The site on this ThiS family protein from Halarsenatibacter silvermanii poses a mixed chemical problem. A binder has to cover hydrophobic side chains on the strands, satisfy exposed loop backbone and accommodate both basic and acidic residues nearby.

Target: MKVRVRLFGHLKNYRPEESRETEIDLPAGSQLGDLVDELEIPREELQFSLLLVNGNQADLDKTLQKEDLVSFATVAEGG

Starting nanobody: QVQLVESGGGLVQAGGSLRLSCAASGYLGDILFLGWFRQAPGKEREGVAAMNNPGNGALYADSVKGRFTISRDKGKNTVYLQMDSLKPEDTATYYCAAATEGFDEEDVDQWGQGTQVTVSS

Co-folded model of the target and the binder:
């Protein structure tokens, strides 16, 4: 199944391509944590992030569906 | 288009509290985040706090976590920033911001006019 992924703030470093949105192919029944692993994002990098599935906050055990939009948002402080 | 109006800024002594309001009006269908940035003189504008549209997720900058609380009114398109235990380094112009995708400064679609918060020692 394919899901849509958007990465923001410091998590932009984990974008697989230069696009604001990337499609990621995952086995059916995959959870949000499996997407995090596929993107190679260390779990500690999520500590101050908000994970959204179709605009709603979700935990890593959230089962993803075909064509879900997954957003990884942060708040960036200035220097 | 969404329009944002901030209020609640002022002068307060260190350790004090203020509550900022941001009333959003117009078309909000694509807005994912409402929240706050701030800019102190001579510094770059920085994110402070944001709440997703459903209101079930909140983000905070590390420097304000535990002191500031973002919330929204049930049935209204108004977000609030409760600022407690204020410090002189919180002095800045505070801007309400609306965004459709993320809450990086470059992703903000609409800005409010700004409200001044000044914290004296």
């Amino acid at each position: 199944m394919k899901v849509r992924v958007r990465l923001f703030g410091h998590l932009k470093n984990y974008r697989p391509e230069e696009s604001r949105e990337t499609e990621i192919d995952l086995p059916a029944g995959s959870q949000l944590g499996d997407l995090v692993d596929e993107l190679e994002i260390p779990r500690e990098e999520l500590q101050f992030s908000l994970l959204l599935v179709n605009g709603n906050q979700a935990d890593l055990d959230k089962t993803l569906q075909k064509e879900d939009l997954v957003s990884f948002a942060t708040v960036a402080e200035g220097g | 288009q969404v329009q944002l109006v901030e209020s609640g800024g002022g002068l307060v002594q260190a350790g004090g509290s203020l509550r900022l309001s941001c009333a959003a009006s117009g078309y909000l269908g694509d807005i994912l985040f409402l929240g706050w940035f701030r800019q102190a003189p001579g510094k770059e504008r920085e994110g402070v706090a944001a709440m997703n549209n459903p209101g079930n997720g909140a983000l905070y900058a590390d420097s304000v976590k535990g002191r500031f609380t973002i919330s929204r009114d049930k049935g209204k398109n108004t977000v609030y920033l409760q600022m407690d235990s204020l410090k002189p380094e919180d002095t800045a112009t505070y801007y309400c911001a609306a965004a459709t995708e993320g809450f990086d400064e470059e992703d903000v679609d609409q800005w409010g006019q700004g409200t001044q918060v000044t914290v004296s020692s």

All structures and outcomes here come from computation, with no experiment behind them. Numbering is sequential along each chain and follows no antibody scheme.

Initially, CDR1 and CDR2 cover target Leu50, Leu52 and Ala73, the acidic CDR3 meets target Arg6, Lys12 and Arg20, and the framework hydrogen-bonds to the target's C-terminal tail. Each variant alters the running best nanobody, at first the starting design, and is compared with it.

## Positions 58, 102 and 106

The first variant has isoleucine in place of Ala58, glutamate in place of Gly102 and tryptophan in place of Glu106. The original residues respectively graze target Leu50, graze target Phe8 and form a salt bridge with target Lys12. Predicted affinity falls sharply. No reliable complex emerges, and no single substitution can be blamed.

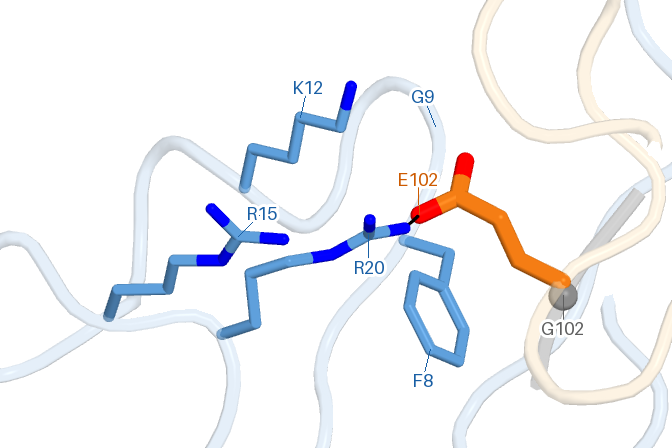
Glutamate in place of Gly102 near target Phe8, Lys12 and Arg20, with the old residue gray, the new orange and the target's residues blue. Here and below, any dashes link polar atoms that lie close in one sampled model; some don't hold up in repeat predictions, and the text doesn't count them.

## Position 102

Serine in place of Gly102 adds a side chain where the nanobody only brushes target Phe8. Predicted binding is essentially unchanged, and glycine stays. Serine packs against Phe8, but nanobody Asp107 loses that contact and nanobody Phe33 leaves target Leu50, perhaps cancelling the gain.

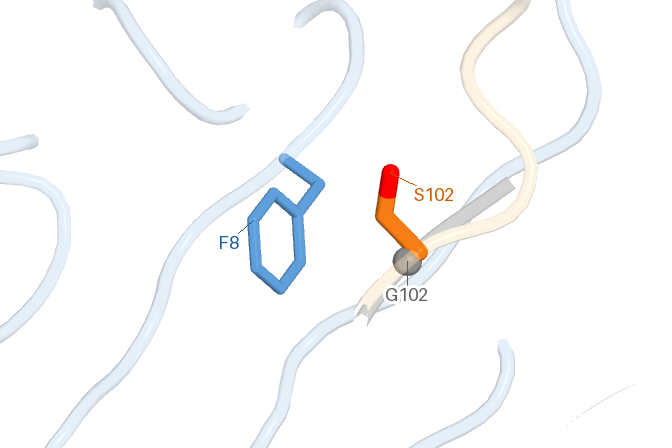
Serine in place of Gly102 beside target Phe8.

## Positions 56, 101 and 107

Nanobody Asn56 hydrogen-bonds to target Asn56 and Gln57, while Glu101 and Asp107 between them engage target Arg6, Phe8 and Arg20. With histidine in place of Asn56, isoleucine in place of Glu101 and tyrosine in place of Asp107, the design is a far poorer predicted binder. Its placement is uncertain, though losing two arginine partners is a plausible cause.

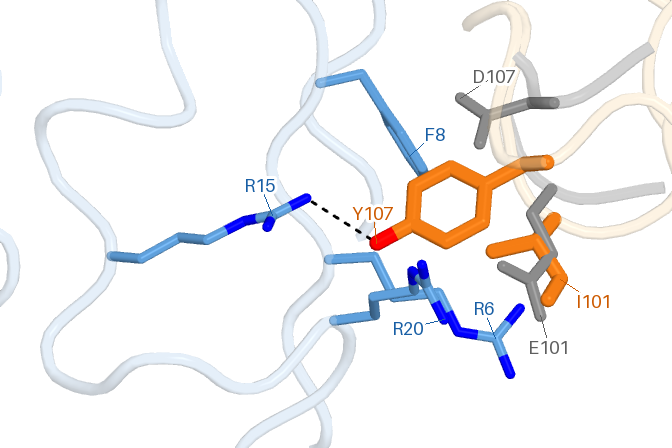
Isoleucine in place of Glu101 and tyrosine in place of Asp107, near target Arg6, Phe8 and Arg20.

## Position 52

Here alanine goes in place of Asn52, which rests on target Leu52 and hydrogen-bonds to the backbone of target Gly55. This is expected to hurt badly. No convincing pose results, possibly because a methyl group cannot supply that hydrogen bond.

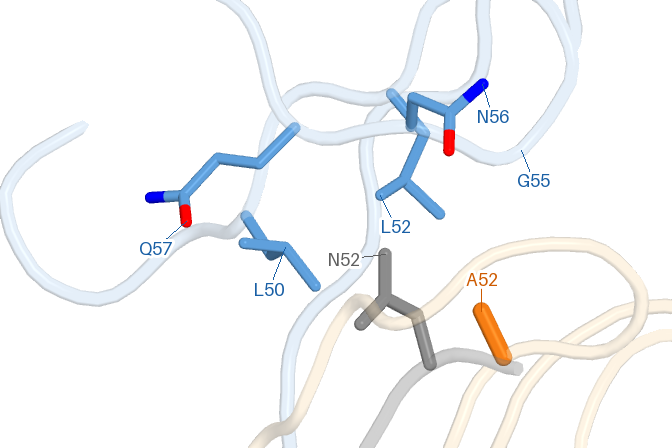
Alanine in place of Asn52, near target Leu52 and Gly55.

## Positions 32, 57 and 59

This variant has phenylalanine in place of Leu32, tryptophan in place of Gly57 and tyrosine in place of Leu59. Leu32 covers target Leu52 and Gly55, Gly57 skims target Leu50 and Gln57, and Leu59 lies against target Ser49, Leu50 and Ala73 through Val75. It comes out far behind in the prediction. Three added rings may crowd the interface, but there is no dependable structure to check.

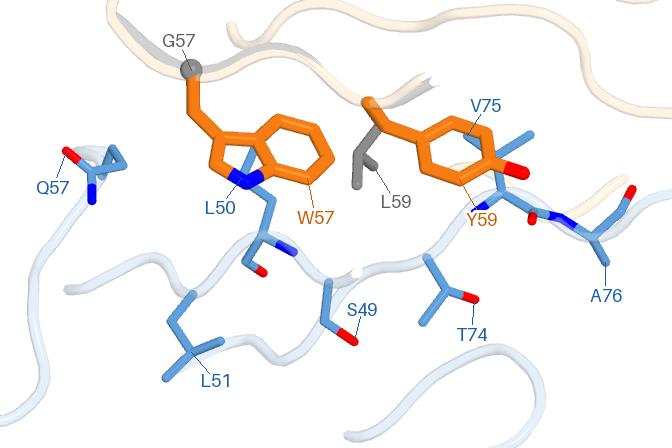
Tyrosine in place of Leu59 and tryptophan in place of Gly57, overlaid on the earlier pose near target Leu50, Gln57 and Val75.

## Position 52 again

Tyrosine in place of Asn52 brings a ring to the contact with target Leu52 and Gly55. Predicted binding is much weaker, with no trustworthy pose. Since both a smaller and a larger residue lose, asparagine's particular size and polarity probably matter.

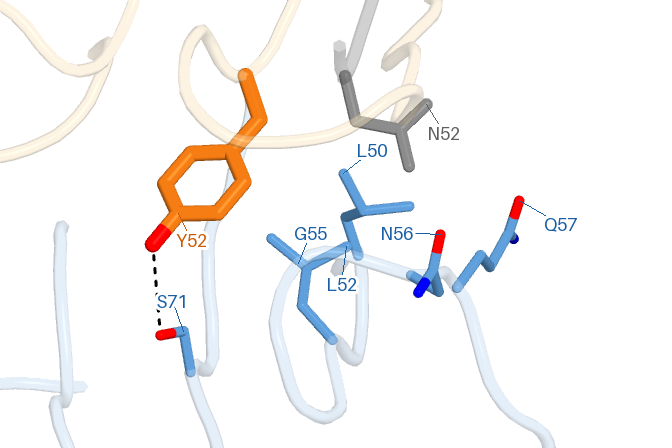
Tyrosine in place of Asn52, near target Leu52, Gly55 and Gln57.

## Position 102 again

With alanine in place of Gly102, at the edge of target Phe8, predicted affinity falls. Like serine, alanine takes over the Phe8 contact from nanobody Asp107. Nanobody Phe103 gains a backbone hydrogen bond to target Ala76, but nanobody Asp104 loses its bond to target Gly9. That loss, absent with serine, may explain the difference.

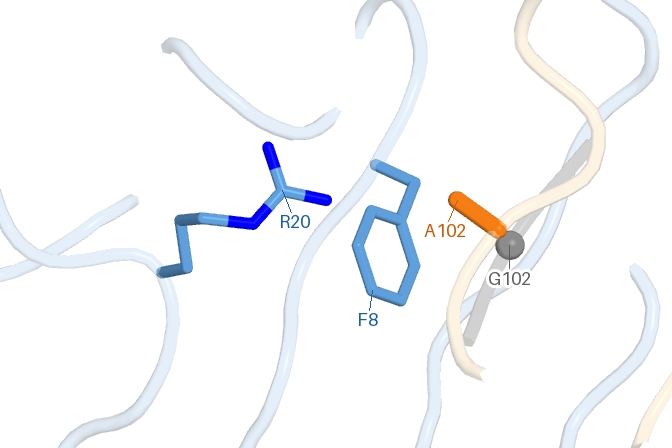
Alanine in place of Gly102, near target Phe8 and Arg20.

## Positions 33 and 54

Phe33 covers target Leu50, Leu52 and Ala73, and Pro54 sits against target Gly55. Leucine in place of Phe33, together with alanine in place of Pro54, is expected to help, and this becomes the running best. Both new residues touch the target only lightly, and nanobody Leu32 leaves target Gly55, so the contacts do not explain the gain.

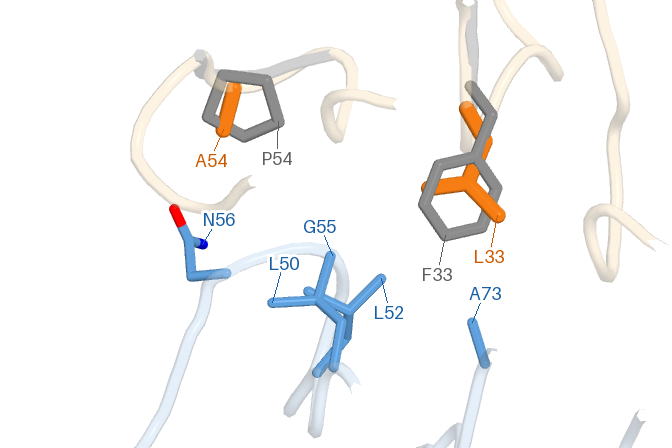
Leucine in place of Phe33 and alanine in place of Pro54, near target Leu50, Leu52, Gly55 and Ala73.

## Positions 33 and 104

Phenylalanine returns in place of Leu33, which skims the target's hydrophobic patch, and glutamate goes in place of Asp104, which bonds to target Gly9 and Lys12. The result is a poorer predicted binder. The ring packs against target Leu52 and Ala73, while glutamate keeps both polar contacts and reaches target Ala76. Nothing in these contacts accounts for the decline.

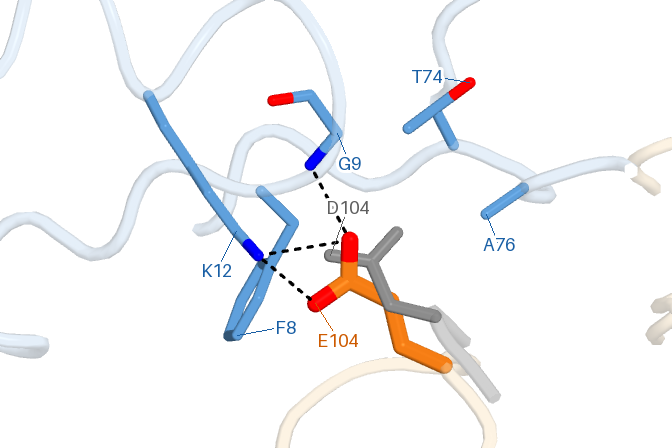
Glutamate in place of Asp104, near target Gly9, Lys12 and Ala76.

## Position 103

Leucine in place of Phe103 changes a residue in glancing contact with target Thr74 and Val75. Predicted affinity drops steeply. Leucine grazes target Thr74 and Ala76, and nanobody Leu59 loses target Ala73. The ring may support the shape of CDR3, a role that target contacts would not reveal.

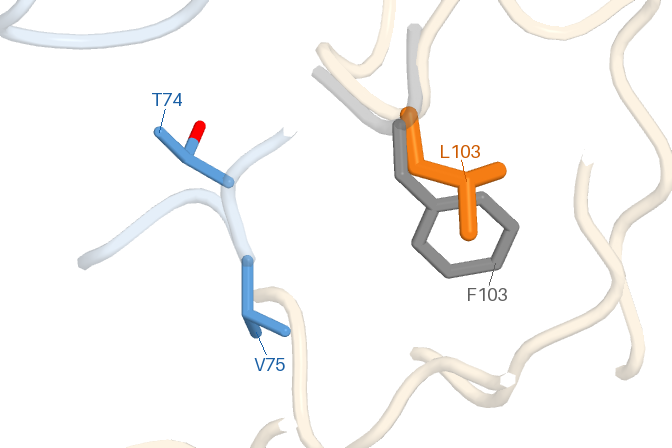
Leucine in place of Phe103, near target Thr74 and Val75.

## Positions 32, 52 and 106

Next come valine in place of Leu32, isoleucine in place of Asn52 and asparagine in place of Glu106. Leu32 and Asn52 share target Leu52, Asn52 bonds to target Gly55, and Glu106 pairs with target Lys12. Predicted binding is far weaker. Valine meets target Gly55 and isoleucine target Gln57, but position 106 loses its salt bridge and nanobody positions 52 and 56 their hydrogen bonds, probably a costly exchange.

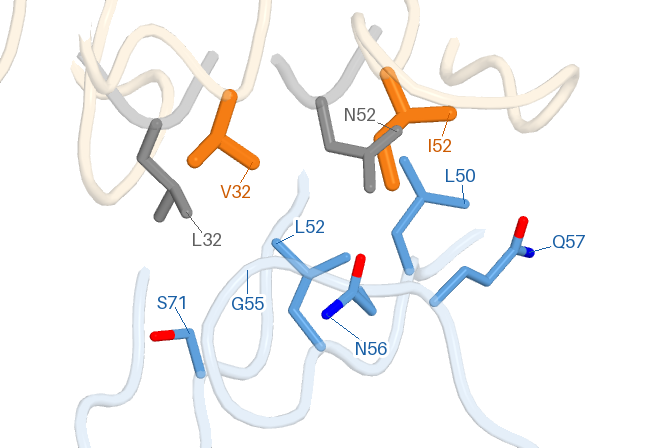
Isoleucine in place of Asn52 and valine in place of Leu32, near target Leu52, Gly55 and Gln57.

## Position 50

Valine in place of Ala50 enlarges a side chain that just reaches target Val75. It comes out ahead in the prediction and is carried forward. Valine only brushes target Thr74 and Val75, but nanobody Leu32 regains target Gly55 and nanobody Leu59 trades target Ala73 for Phe48. The benefit may lie in adjusted packing nearby.

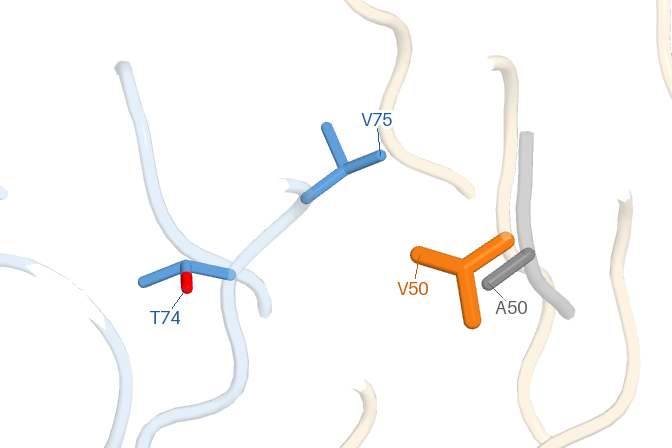
Valine in place of Ala50, near target Thr74 and Val75.

## Positions 33 and 104 again

Leu33 now rests on target Ala73, and Asp104 still holds target Gly9 and Lys12. Valine in place of Leu33 with glutamate in place of Asp104 is expected to hurt considerably. Valine hardly reaches target Leu52. Glutamate keeps the polar contacts, but nanobody Asn56 and Ser63 each lose a hydrogen bond, suggesting a wider shift in fit.

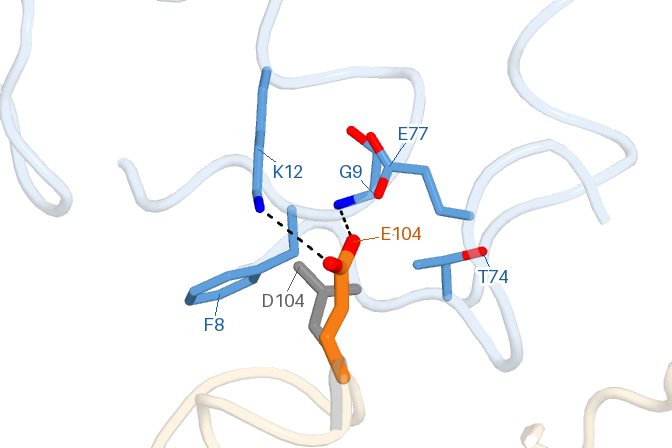
Glutamate in place of Asp104, near target Gly9, Lys12 and Thr74.

## Positions 101 and 106

Tryptophan goes in place of both Glu101, which lies against target Arg6 and Phe8 and pairs with target Arg20, and Glu106, the partner of target Lys12. Predicted affinity falls a long way. Trp101 contacts the same three residues, while Trp106 scarcely meets Lys12. Aromatic bulk apparently cannot replace charge pairing here.

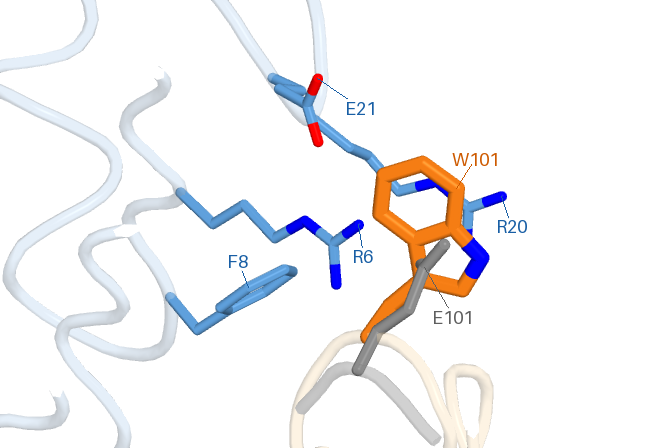
Tryptophan in place of Glu101, near target Arg6, Phe8 and Arg20.

## Positions 32 and 103

Leu32 covers target Leu52 and Gly55, and Phe103 brushes target Thr74. Methionine in place of Leu32 and glutamate in place of Phe103 give a much poorer predicted binder. Methionine moves to target Leu69 and glutamate hydrogen-bonds to target Thr74, while nanobody Asn56 and Ser63 each lose a bond. The new contacts seemingly do not repay those surrendered.

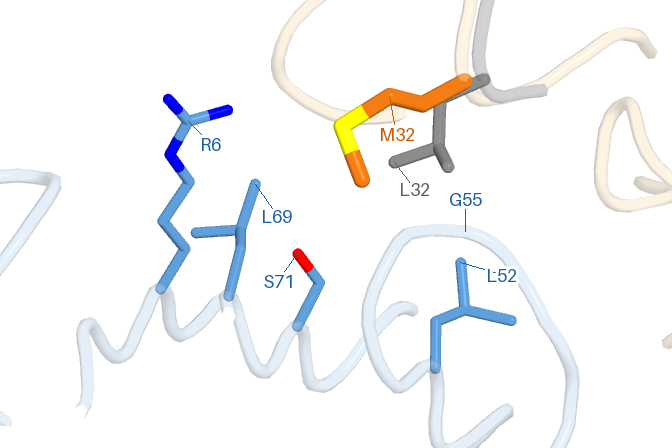
Methionine in place of Leu32, near target Leu52, Gly55 and Leu69.

## Positions 103 and 107

This variant puts tyrosine in place of Phe103, beside target Thr74, and glutamate in place of Asp107, which contacts target Phe8 and Arg20. It lands far behind in the prediction. Local contacts persist, but nanobody Glu46 loses its packing and hydrogen bond with the target's tail, and nanobody Leu32 leaves target Gly55. Even conservative enlargements may disturb how the domain sits.

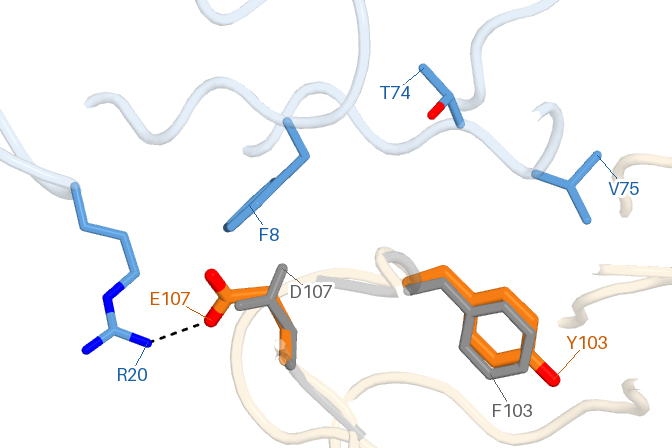
Glutamate in place of Asp107 and tyrosine in place of Phe103, near target Phe8, Arg20 and Thr74.

## Positions 56, 59 and 102

Here the nanobody has aspartate in place of Asn56, alanine in place of Leu59 and serine in place of Gly102. The asparagine bonds to target Asn56 and Gln57, the leucine spans target Phe48 to Leu50 plus Thr74 and Val75, and the glycine grazes target Phe8. Predicted binding is stronger, and all three are kept.

Aspartate retains the hydrogen bonds and adds packing, serine meets target Phe8, and alanine keeps only target Ser49. Nanobody Val50 now packs against target Val75, and nanobody Asp62 and Lys65 against target Phe48. The smaller residue at 59 may let its neighbours settle closer, although its contribution is not isolated.

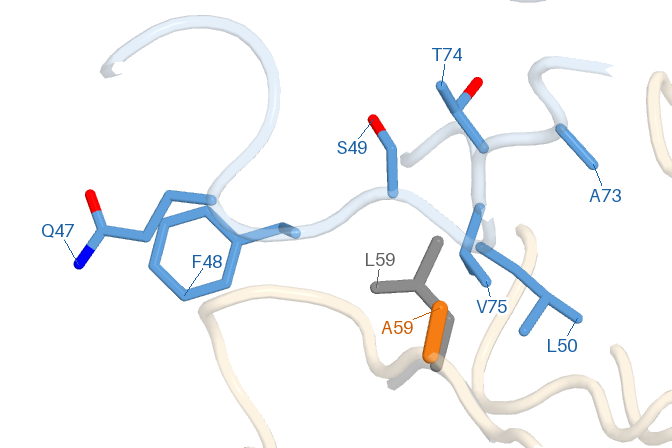
Alanine in place of Leu59, near target Phe48, Ser49, Leu50 and Val75.

## What the predictions favor

That variant is the best overall and a far better predicted binder than the start, carrying Leu33, Val50, Ala54, Asp56, Ala59 and Ser102.

Final nanobody: QVQLVESGGGLVQAGGSLRLSCAASGYLGDILLLGWFRQAPGKEREGVAVMNNAGDGAAYADSVKGRFTISRDKGKNTVYLQMDSLKPEDTATYYCAAATESFDEEDVDQWGQGTQVTVSS

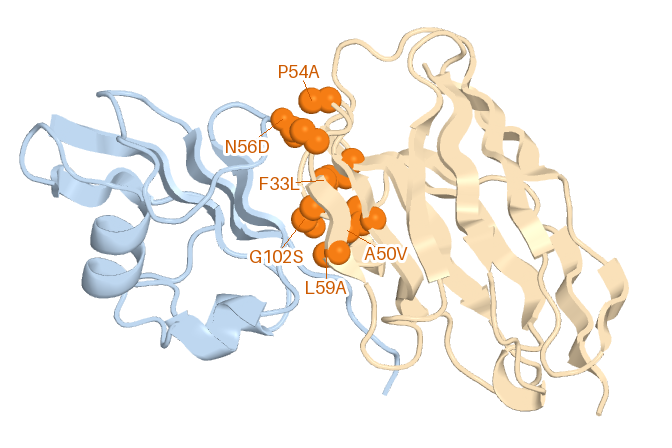
The final complex, with the target pale blue, the nanobody pale orange and side chains that differ from the start as orange spheres.

The predictions favor an acidic CDR3, with Glu101 and Asp107 facing the target's arginines and Asp104 and Glu106 facing target Lys12. In CDR2 they favor short polar side chains, Asn52 and Asp56, against the target's Gly55 to Gln57 loop. Nanobody Leu32 covers target Leu52, and framework Glu46, Gly47, Asp62 and Ser63, never varied, hydrogen-bond to the target's tail.

Around the hydrophobic patch, modest side chains do well. Valine at nanobody position 50 is expected to help alone, whereas the smaller residues at 33, 54 and 59 are supported only in combination. At 102, serine is tolerated and alanine is disfavored. The clearest things to avoid are replacing nanobody Asn52 or Phe103. Combined substitutions also argue against lengthening the CDR3 aspartates or trading that loop's acidic residues for hydrophobic bulk.